A methionine set between two leucines on a β-strand marks the binding site considered here, which also takes in a neighbouring helical face and nearby loops. The target was a DUF3768 domain-containing protein from a Hyphomicrobiales bacterium, and the binder was a 64-residue miniprotein. All structures were modelled, and every gain, loss or lack of change described here was estimated by computation rather than measured.

Target sequence: MEQLNYKIAQLNDECRQSGGRIGRLMLTEGFKVTFPIVDIAEINELVATYNDFNEENDPHSEHDMGFFDYQNYKIIWRIDYYDIDLNYRSEDPSNSQITTRVLTIMLASNY

Starting binder sequence: MPPRFRLTPRIERRIEETERELRSEGLDVTMILFLFPDDDSVEVIFIYETPDGRRPYTVRFYRD

A model of the two together, with the target as the first chain:
Amino acid sequence: MEQLNYKIAQLNDECRQSGGRIGRLMLTEGFKVTFPIVDIAEINELVATYNDFNEENDPHSEHDMGFFDYQNYKIIWRIDYYDIDLNYRSEDPSNSQITTRVLTIMLASNY
Amino acid sequence: MPPRFRLTPRIERRIEETERELRSEGLDVTMILFLFPDDDSVEVIFIYETPDGRRPYTVRFYRD
């Protein structure tokens, strides 16, 4: 029970900390047009170091989404689980051999 | 958003080739970002580090 959620959280943390090298790191159009590249890179580093998980915002302890303030914006990040070909949802998010993680960064106003 | 982020094998190979080319030129690629501006293309931003700060290299690939 807790061991499965721990594995998923571990894989999610590794994805989030990889800078786009594990899975896919995606930006929404609204996010991309809002910030110059220096801010986009800084925001990605803040996503990588994010650790504000609790029972209210992460009730299953998966570490699969979060939000924080940056300047006058609220940023949301989220990991979704797909199969290797990105056609369907993953059948087992704890199995990295069959799962592609997609980390999306967006503005809360676009959510 | 799910339909827009799908990539073809040809585009995947081109992304890998692009990163290798940047690294072969000595660029320290630290982030690879994806943007889907429409249903027919993907924009890939390779961020690399220099002594003067982070720089982007941006390529847009189109589906055939």
């Amino acid at each position: 029970m807790e061991q499965l959620n721990y594995k998923i959280a571990q894989l999610n943390d590794e994805c989030r900390q990889s800078g786009g090298r594990i899975g896919r790191l995606m930006l929404t159009e609204g996010f991309k047009v809002t910030f110059p590249i220096v801010d986009i890179a800084e925001i990605n580093e803040l996503v990588a170091t994010y650790n504000d998980f609790n029972e209210e915002n992460d009730p299953h302890s998966e570490h699969d989404m979060g939000f924080f303030d940056y300047q006058n914006y609220k940023i949301i990040w989220r990991i979704d689980y797909y199969d290797i070909d990105l056609n369907y949802r993953s059948e087992d998010p704890s199995n990295s051999q069959i799962t592609t993680r997609v980390l999306t960064i967006m503005l809360a106003s676009n959510y | 958003m799910p339909p827009r982020f799908r990539l073809t094998p040809r585009i995947e190979r081109r992304i890998e080739e692009t990163e290798r080319e940047l690294r072969s030129e000595g660029l320290d690629v630290t982030m690879i970002l994806f943007l889907f501006p429409d249903d027919d293309s993907v924009e890939v931003i390779f961020i690399y580090e220099t002594p003067d700060g982070r720089r982007p290299y941006t390529v847009r690939f189109y589906r055939d």

In the starting model, the binder's first strand lay along the target's strand, with binder Phe34 making backbone hydrogen bonds to target Leu25 and Leu27 and resting against Met26. The binder's helix faced target Arg21 and Arg24, and its other strands reached the helical face around Ile37 and Ala41. Each step was made on, and compared with, the best design so far, called the reference.

Step 1 changed binder phenylalanine 5 to leucine and glutamate 12 to tryptophan. Phe5, in a loop, had no steady target contact, while Glu12, on the helix, formed a salt bridge with target Arg24. The variant ranked lower and could not be placed confidently on the target. Loss of the charge pair was a plausible cause, although the replacements were not separated.

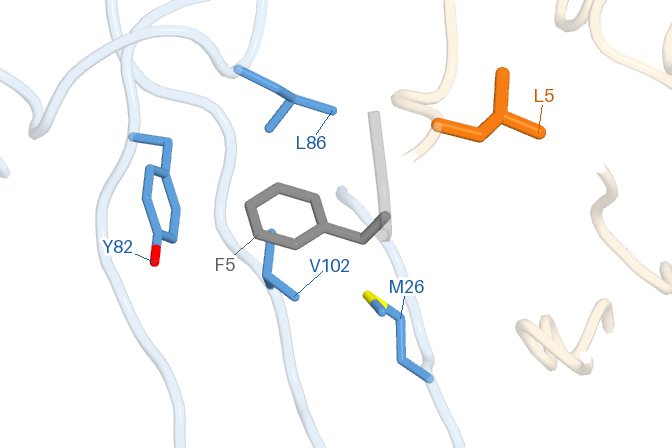
Phenylalanine 5 to leucine, laid onto the earlier pose near target Met26, Tyr82 and Leu86, with the old side chain gray, the new one orange and target residues blue. In every panel, a dashed line is a polar contact in that particular model; a bond that most other predictions lack is treated as absent in the text.

Step 2 changed arginine 54 to lysine on the binder's third strand, where the arginine lay against target Ala41 and formed a salt bridge with Glu45. The ranking held level, and the reference stood. Lysine kept both interactions, and binder Arg6 gained a hydrogen bond to target Asn87. Either long, positive side chain apparently served.

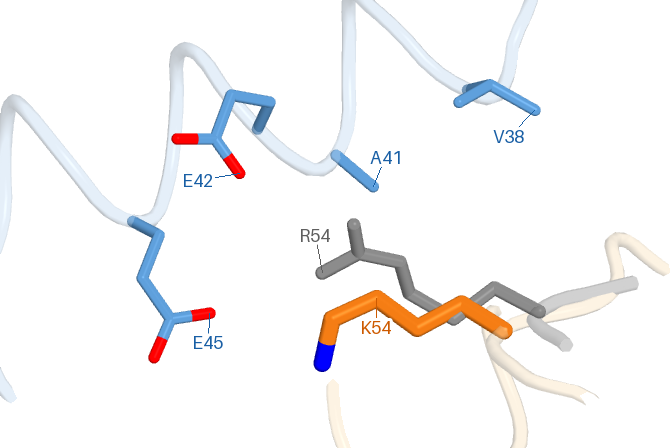
Arginine 54 to lysine, beside target Val38, Ala41, Glu42 and Glu45.

Step 3 changed isoleucine 45 to glutamine on the second strand, at a position that only grazed target Lys32 and Ile37. The modelled interaction weakened, and no reliable pose emerged. Such light contacts hardly explained this; isoleucine may have been supporting the binder's own sheet.

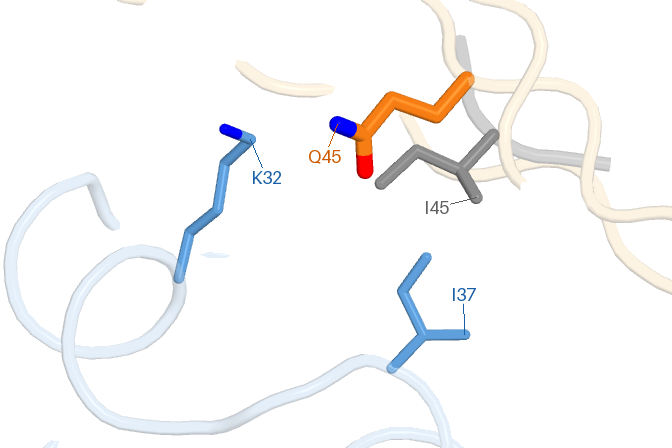
Isoleucine 45 to glutamine, near target Lys32 and Ile37.

Step 4 changed glutamate 19 to asparagine, at a helix position that formed a salt bridge with target Arg21. The result was essentially unchanged and was not adopted. Asn19 made no lasting contact, but binder Arg23 no longer sat near the like-charged Arg21, and binder Arg6 hydrogen-bonded to target Asn87. Those changes may have offset the lost bridge.

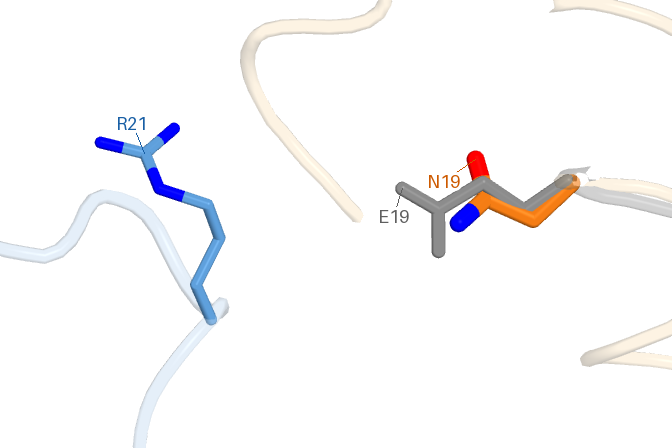
Glutamate 19 to asparagine, near target Arg21.

Step 5 changed valine 29 to leucine on the first strand, where the valine made a backbone hydrogen bond to target Arg21. The variant ranked alongside the reference, which was retained. Leu29 had no consistent contact, suggesting that the bond contributed little.

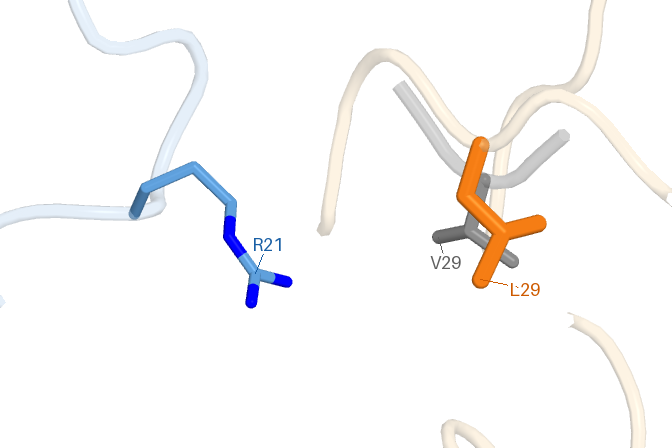
Valine 29 to leucine, near target Arg21.

Step 6 combined arginine 23 to glutamine with isoleucine 47 to tyrosine. Arg23, on the binder's helix, lay near target Arg21, and Ile47, on the second strand, touched target Ile37. The pair ranked lower, with an uncertain binding position. Because removing a like charge should be harmless, crowding by the tyrosine seemed the likelier cause, though neither was tested alone.

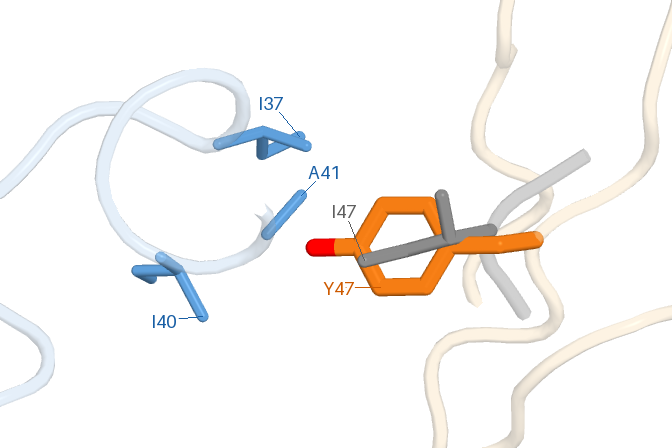
Isoleucine 47 to tyrosine, facing target Ile37, Ile40 and Ala41.

Step 7 changed methionine 31 to glutamate on the first strand, where the methionine nestled against target Ala41 and Asn44. The modelled interaction became weaker, and the pose lost definition. A carboxylate was probably costly to bury here, especially near target Glu45.

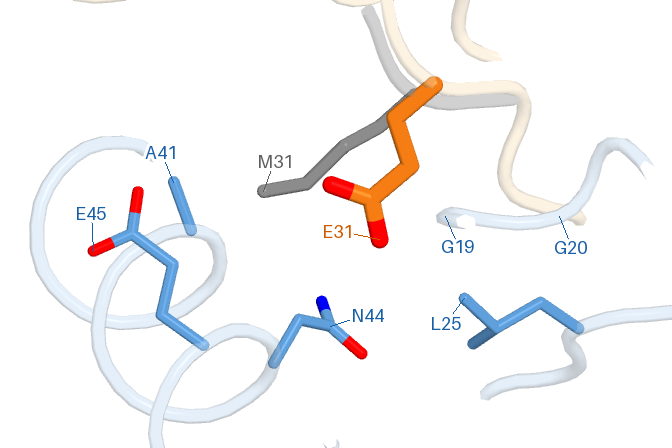
Methionine 31 to glutamate, laid onto the earlier pose near target Leu25, Ala41, Asn44 and Glu45.

Step 8 combined phenylalanine 5 to tyrosine with proline 56 to alanine. Phe5 lacked a steady partner, and Pro56, on the third strand, touched target Ile37. This design ranked higher and became the reference. Tyr5 lay against target Met26 and made a backbone hydrogen bond to Arg24, while Ala56 kept the Ile37 contact. The gain could have come from the better-anchored loop, from relieving a strand of proline, or from both.

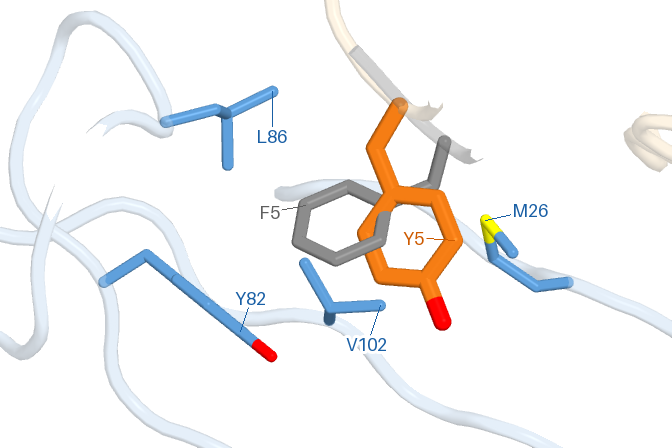
Phenylalanine 5 to tyrosine, among target Met26, Tyr82, Leu86 and Val102.

Step 9 changed glutamate 12 to leucine and glutamate 19 to tyrosine, the helix residues paired with target Arg24 and Arg21, respectively. The variant ranked far lower and had no dependable pose. Both arginines had lost their acidic partners, which may have left the helix with little to hold it against the target.

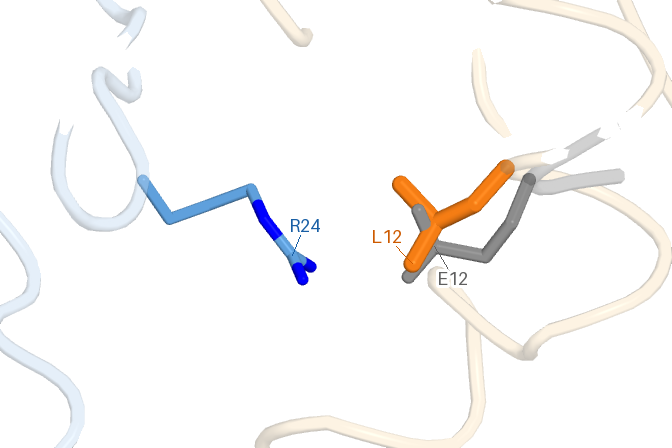
Glutamate 12 to leucine, laid onto the earlier pose beside target Arg24.

Step 10 changed isoleucine 32 to valine on the first strand, whose backbone at this point hydrogen-bonded to that of target Gly19. No appreciable difference followed, and isoleucine stayed. Valine preserved the bond, as expected for a main-chain contact and a similarly branched side chain.

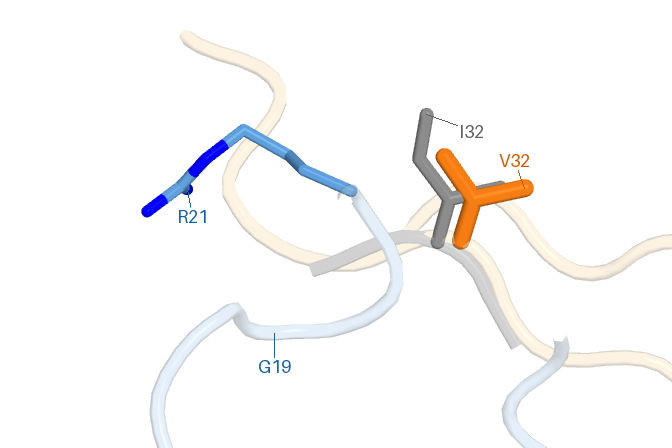
Isoleucine 32 to valine, near target Gly19 and Arg21.

Step 11 combined leucine 7 to tyrosine with leucine 35 to glutamine. Binder Leu7, in a loop, touched target Arg24, while Leu35, on the first strand, met target Leu27, Glu29 and Lys32. The modelled interaction was weaker, and the binder's placement was unreliable. Glutamine may have suited the greasy surface of target Leu27 poorly, but the bulkier tyrosine could equally have been responsible.

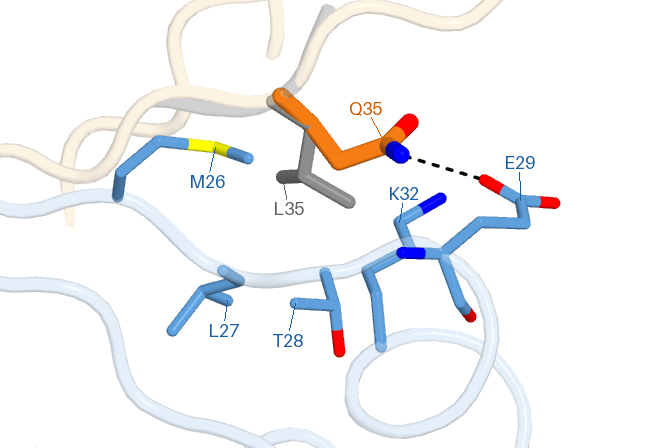
Leucine 35 to glutamine, near target Leu27, Glu29 and Lys32.

Step 12 changed glutamate 19 to tyrosine on its own, again at the partner of target Arg21. The ranking barely moved, so the reference remained. Tyr19 found no stable contact and the pose shifted: binder Met1 reached target Asn87, and Pro2 reached Leu86 and Val102, while Tyr5 left Met26, Leu7 left Arg24 and Arg23 moved away from Arg21. The large drop in step 9 therefore pointed to the replacement of Glu12, alone or in combination.

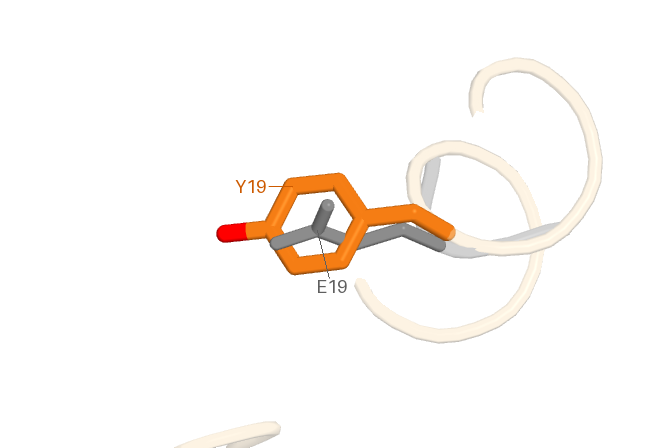
Glutamate 19 to tyrosine, with the old binder laid onto the new pose and no target residue close enough to be drawn.

Step 13 changed valine 29 to isoleucine, revisiting the backbone hydrogen bond to target Arg21. The two designs ranked about equally, and valine was kept. Ile29 retained the bond. Together with step 5, this suggested little preference among these aliphatic side chains.

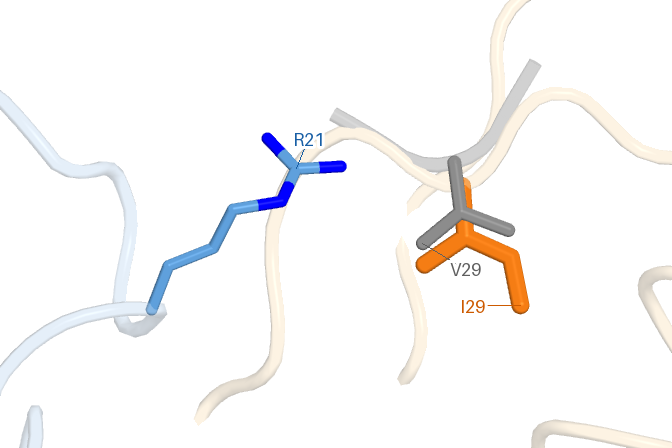
Valine 29 to isoleucine, near target Arg21.

Step 14 changed leucine 35 to valine, at the strand position touching target Leu27, Glu29 and Lys32. The modelled interaction grew stronger, and the replacement was carried forward. Val35 met the same residues, so the contacts alone did not explain the gain. A shorter, β-branched side chain may have fitted more easily or steadied the strand.

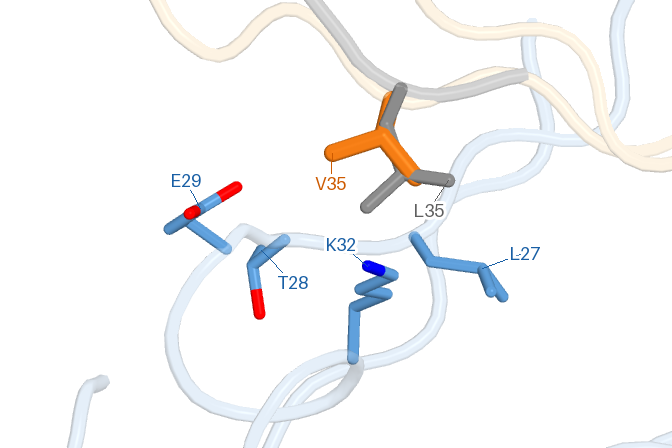
Leucine 35 to valine, against target Leu27, Glu29 and Lys32.

Step 15 combined tyrosine 5 to alanine with arginine 54 to tryptophan. Tyr5 rested on target Met26, and Arg54 touched target Ala41 and paired with Glu45. The net effect was neutral, and neither replacement was retained. Ala5 only brushed target Arg24, Met26 and Leu86, whereas Trp54 spread over Val38, Ala41 and Glu45 without a salt bridge. Binder Met1 and Arg6 also reached target Tyr82 and Leu86, respectively, and Ile32 regained its backbone bond to Gly19. Gains and losses may have cancelled.

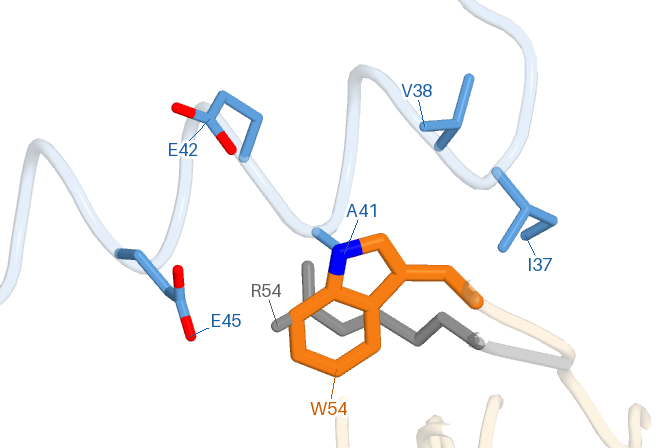
Arginine 54 to tryptophan, over target Ile37, Val38, Ala41 and Glu45.

Step 16 changed leucine 33 to alanine on the first strand, where the leucine pressed against target Leu25 and Leu27. The variant ranked higher and took over as the reference. Ala33 still touched both leucines. Binder Met31 now reached target Leu25, Tyr5 reached Leu86 and Glu19 paired with Arg21, although Leu7 lost Arg24. The small side chain probably let the strands settle closer together.

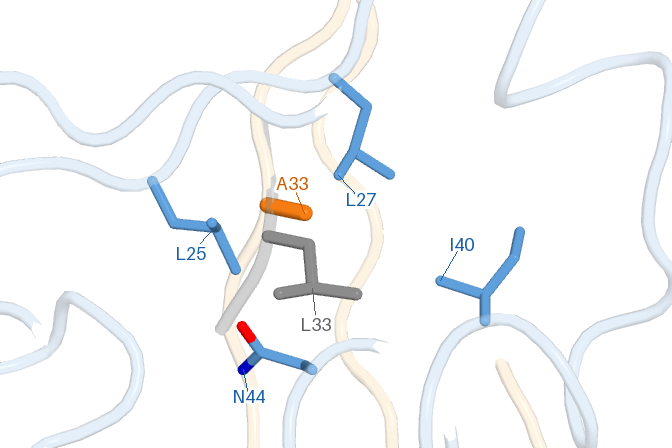
Leucine 33 to alanine, facing target Leu25, Leu27, Ile40 and Asn44.

Step 17 changed the binder's own leucine 27 to lysine, in a loop without steady target contact. The modelled interaction was much the same, and the reference stood. Lysine also stayed clear of the target, consistent with a position outside the interface.

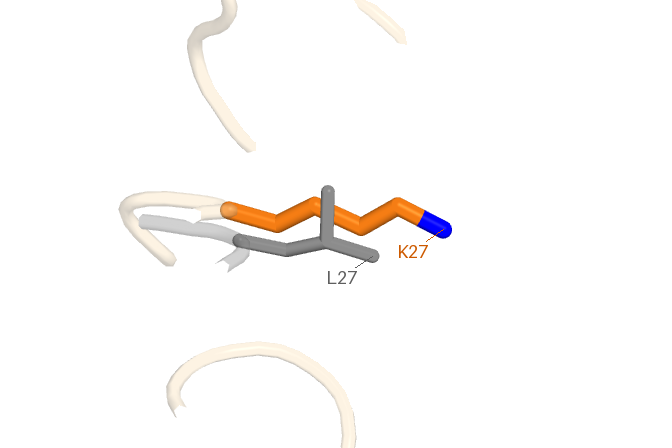
Binder leucine 27 to lysine, with no target residue close enough to be drawn.

Step 18 changed alanine 33 to isoleucine, at the position facing target Leu25 and Leu27. This design ranked lower and was set aside. Ile33 touched both leucines and binder Leu7 recovered target Arg24, but Met31 lost Leu25, Phe34 lost Met26 and Tyr5 lost Leu86. Like leucine before it, isoleucine seemed to prop the surfaces apart.

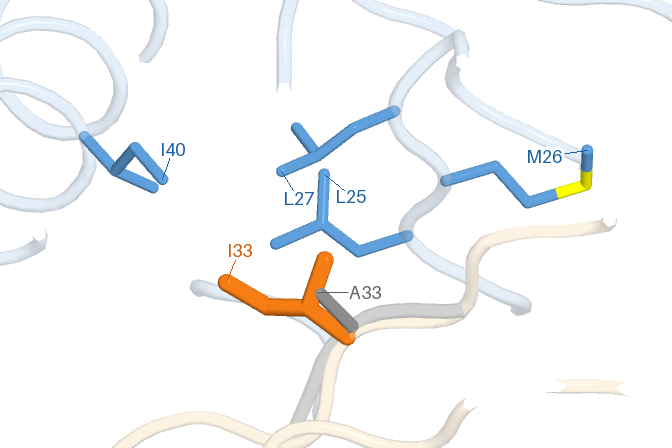
Alanine 33 to isoleucine, against target Leu25, Met26, Leu27 and Ile40.

The best design was thus that of step 16, carrying phenylalanine 5 to tyrosine, leucine 33 to alanine, leucine 35 to valine and proline 56 to alanine. It ranked far higher than the start, and its interface was predicted with confidence.

Final binder sequence: MPPRYRLTPRIERRIEETERELRSEGLDVTMIAFVFPDDDSVEVIFIYETPDGRRAYTVRFYRD

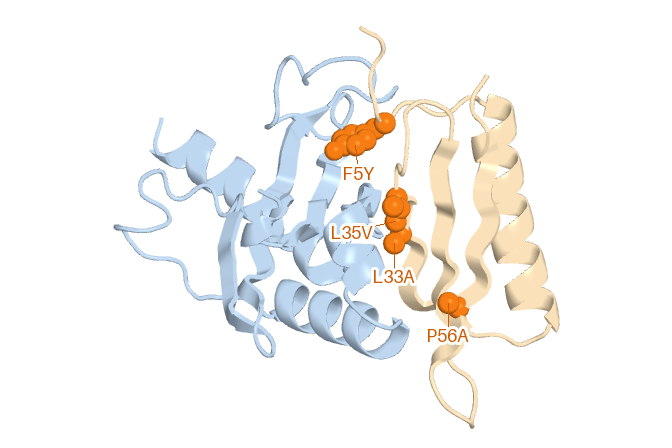
The final complex, with the target pale blue, the binder pale orange and side chains that differ from the start as orange spheres.

Overall, the predictions favored a binder strand paired through the backbone of Phe34 with target Leu25 and Leu27, and flanked by compact nonpolar side chains: alanine at 33 and valine at 35. Binder Met31 lay against target Leu25, Ile40 and Asn44, while Tyr5, Phe34 and Phe36 surrounded target Met26. Ile45, Ile47 and Ala56 supplied nonpolar contacts to the helical face. Among the charges, an acid at binder position 12 opposite target Arg24 appeared most worth keeping, although it was never replaced alone.

Binder positions 19, 27, 29, 32 and 54 tolerated the alternatives tried, apart from tyrosine at 19 when Glu12 was also replaced. The predictions disfavored bulk at 33, an acid at 31 and glutamine at 45. Tyrosine at 7 or 47 and glutamine at 35 were also suspect, on the weaker evidence of paired replacements.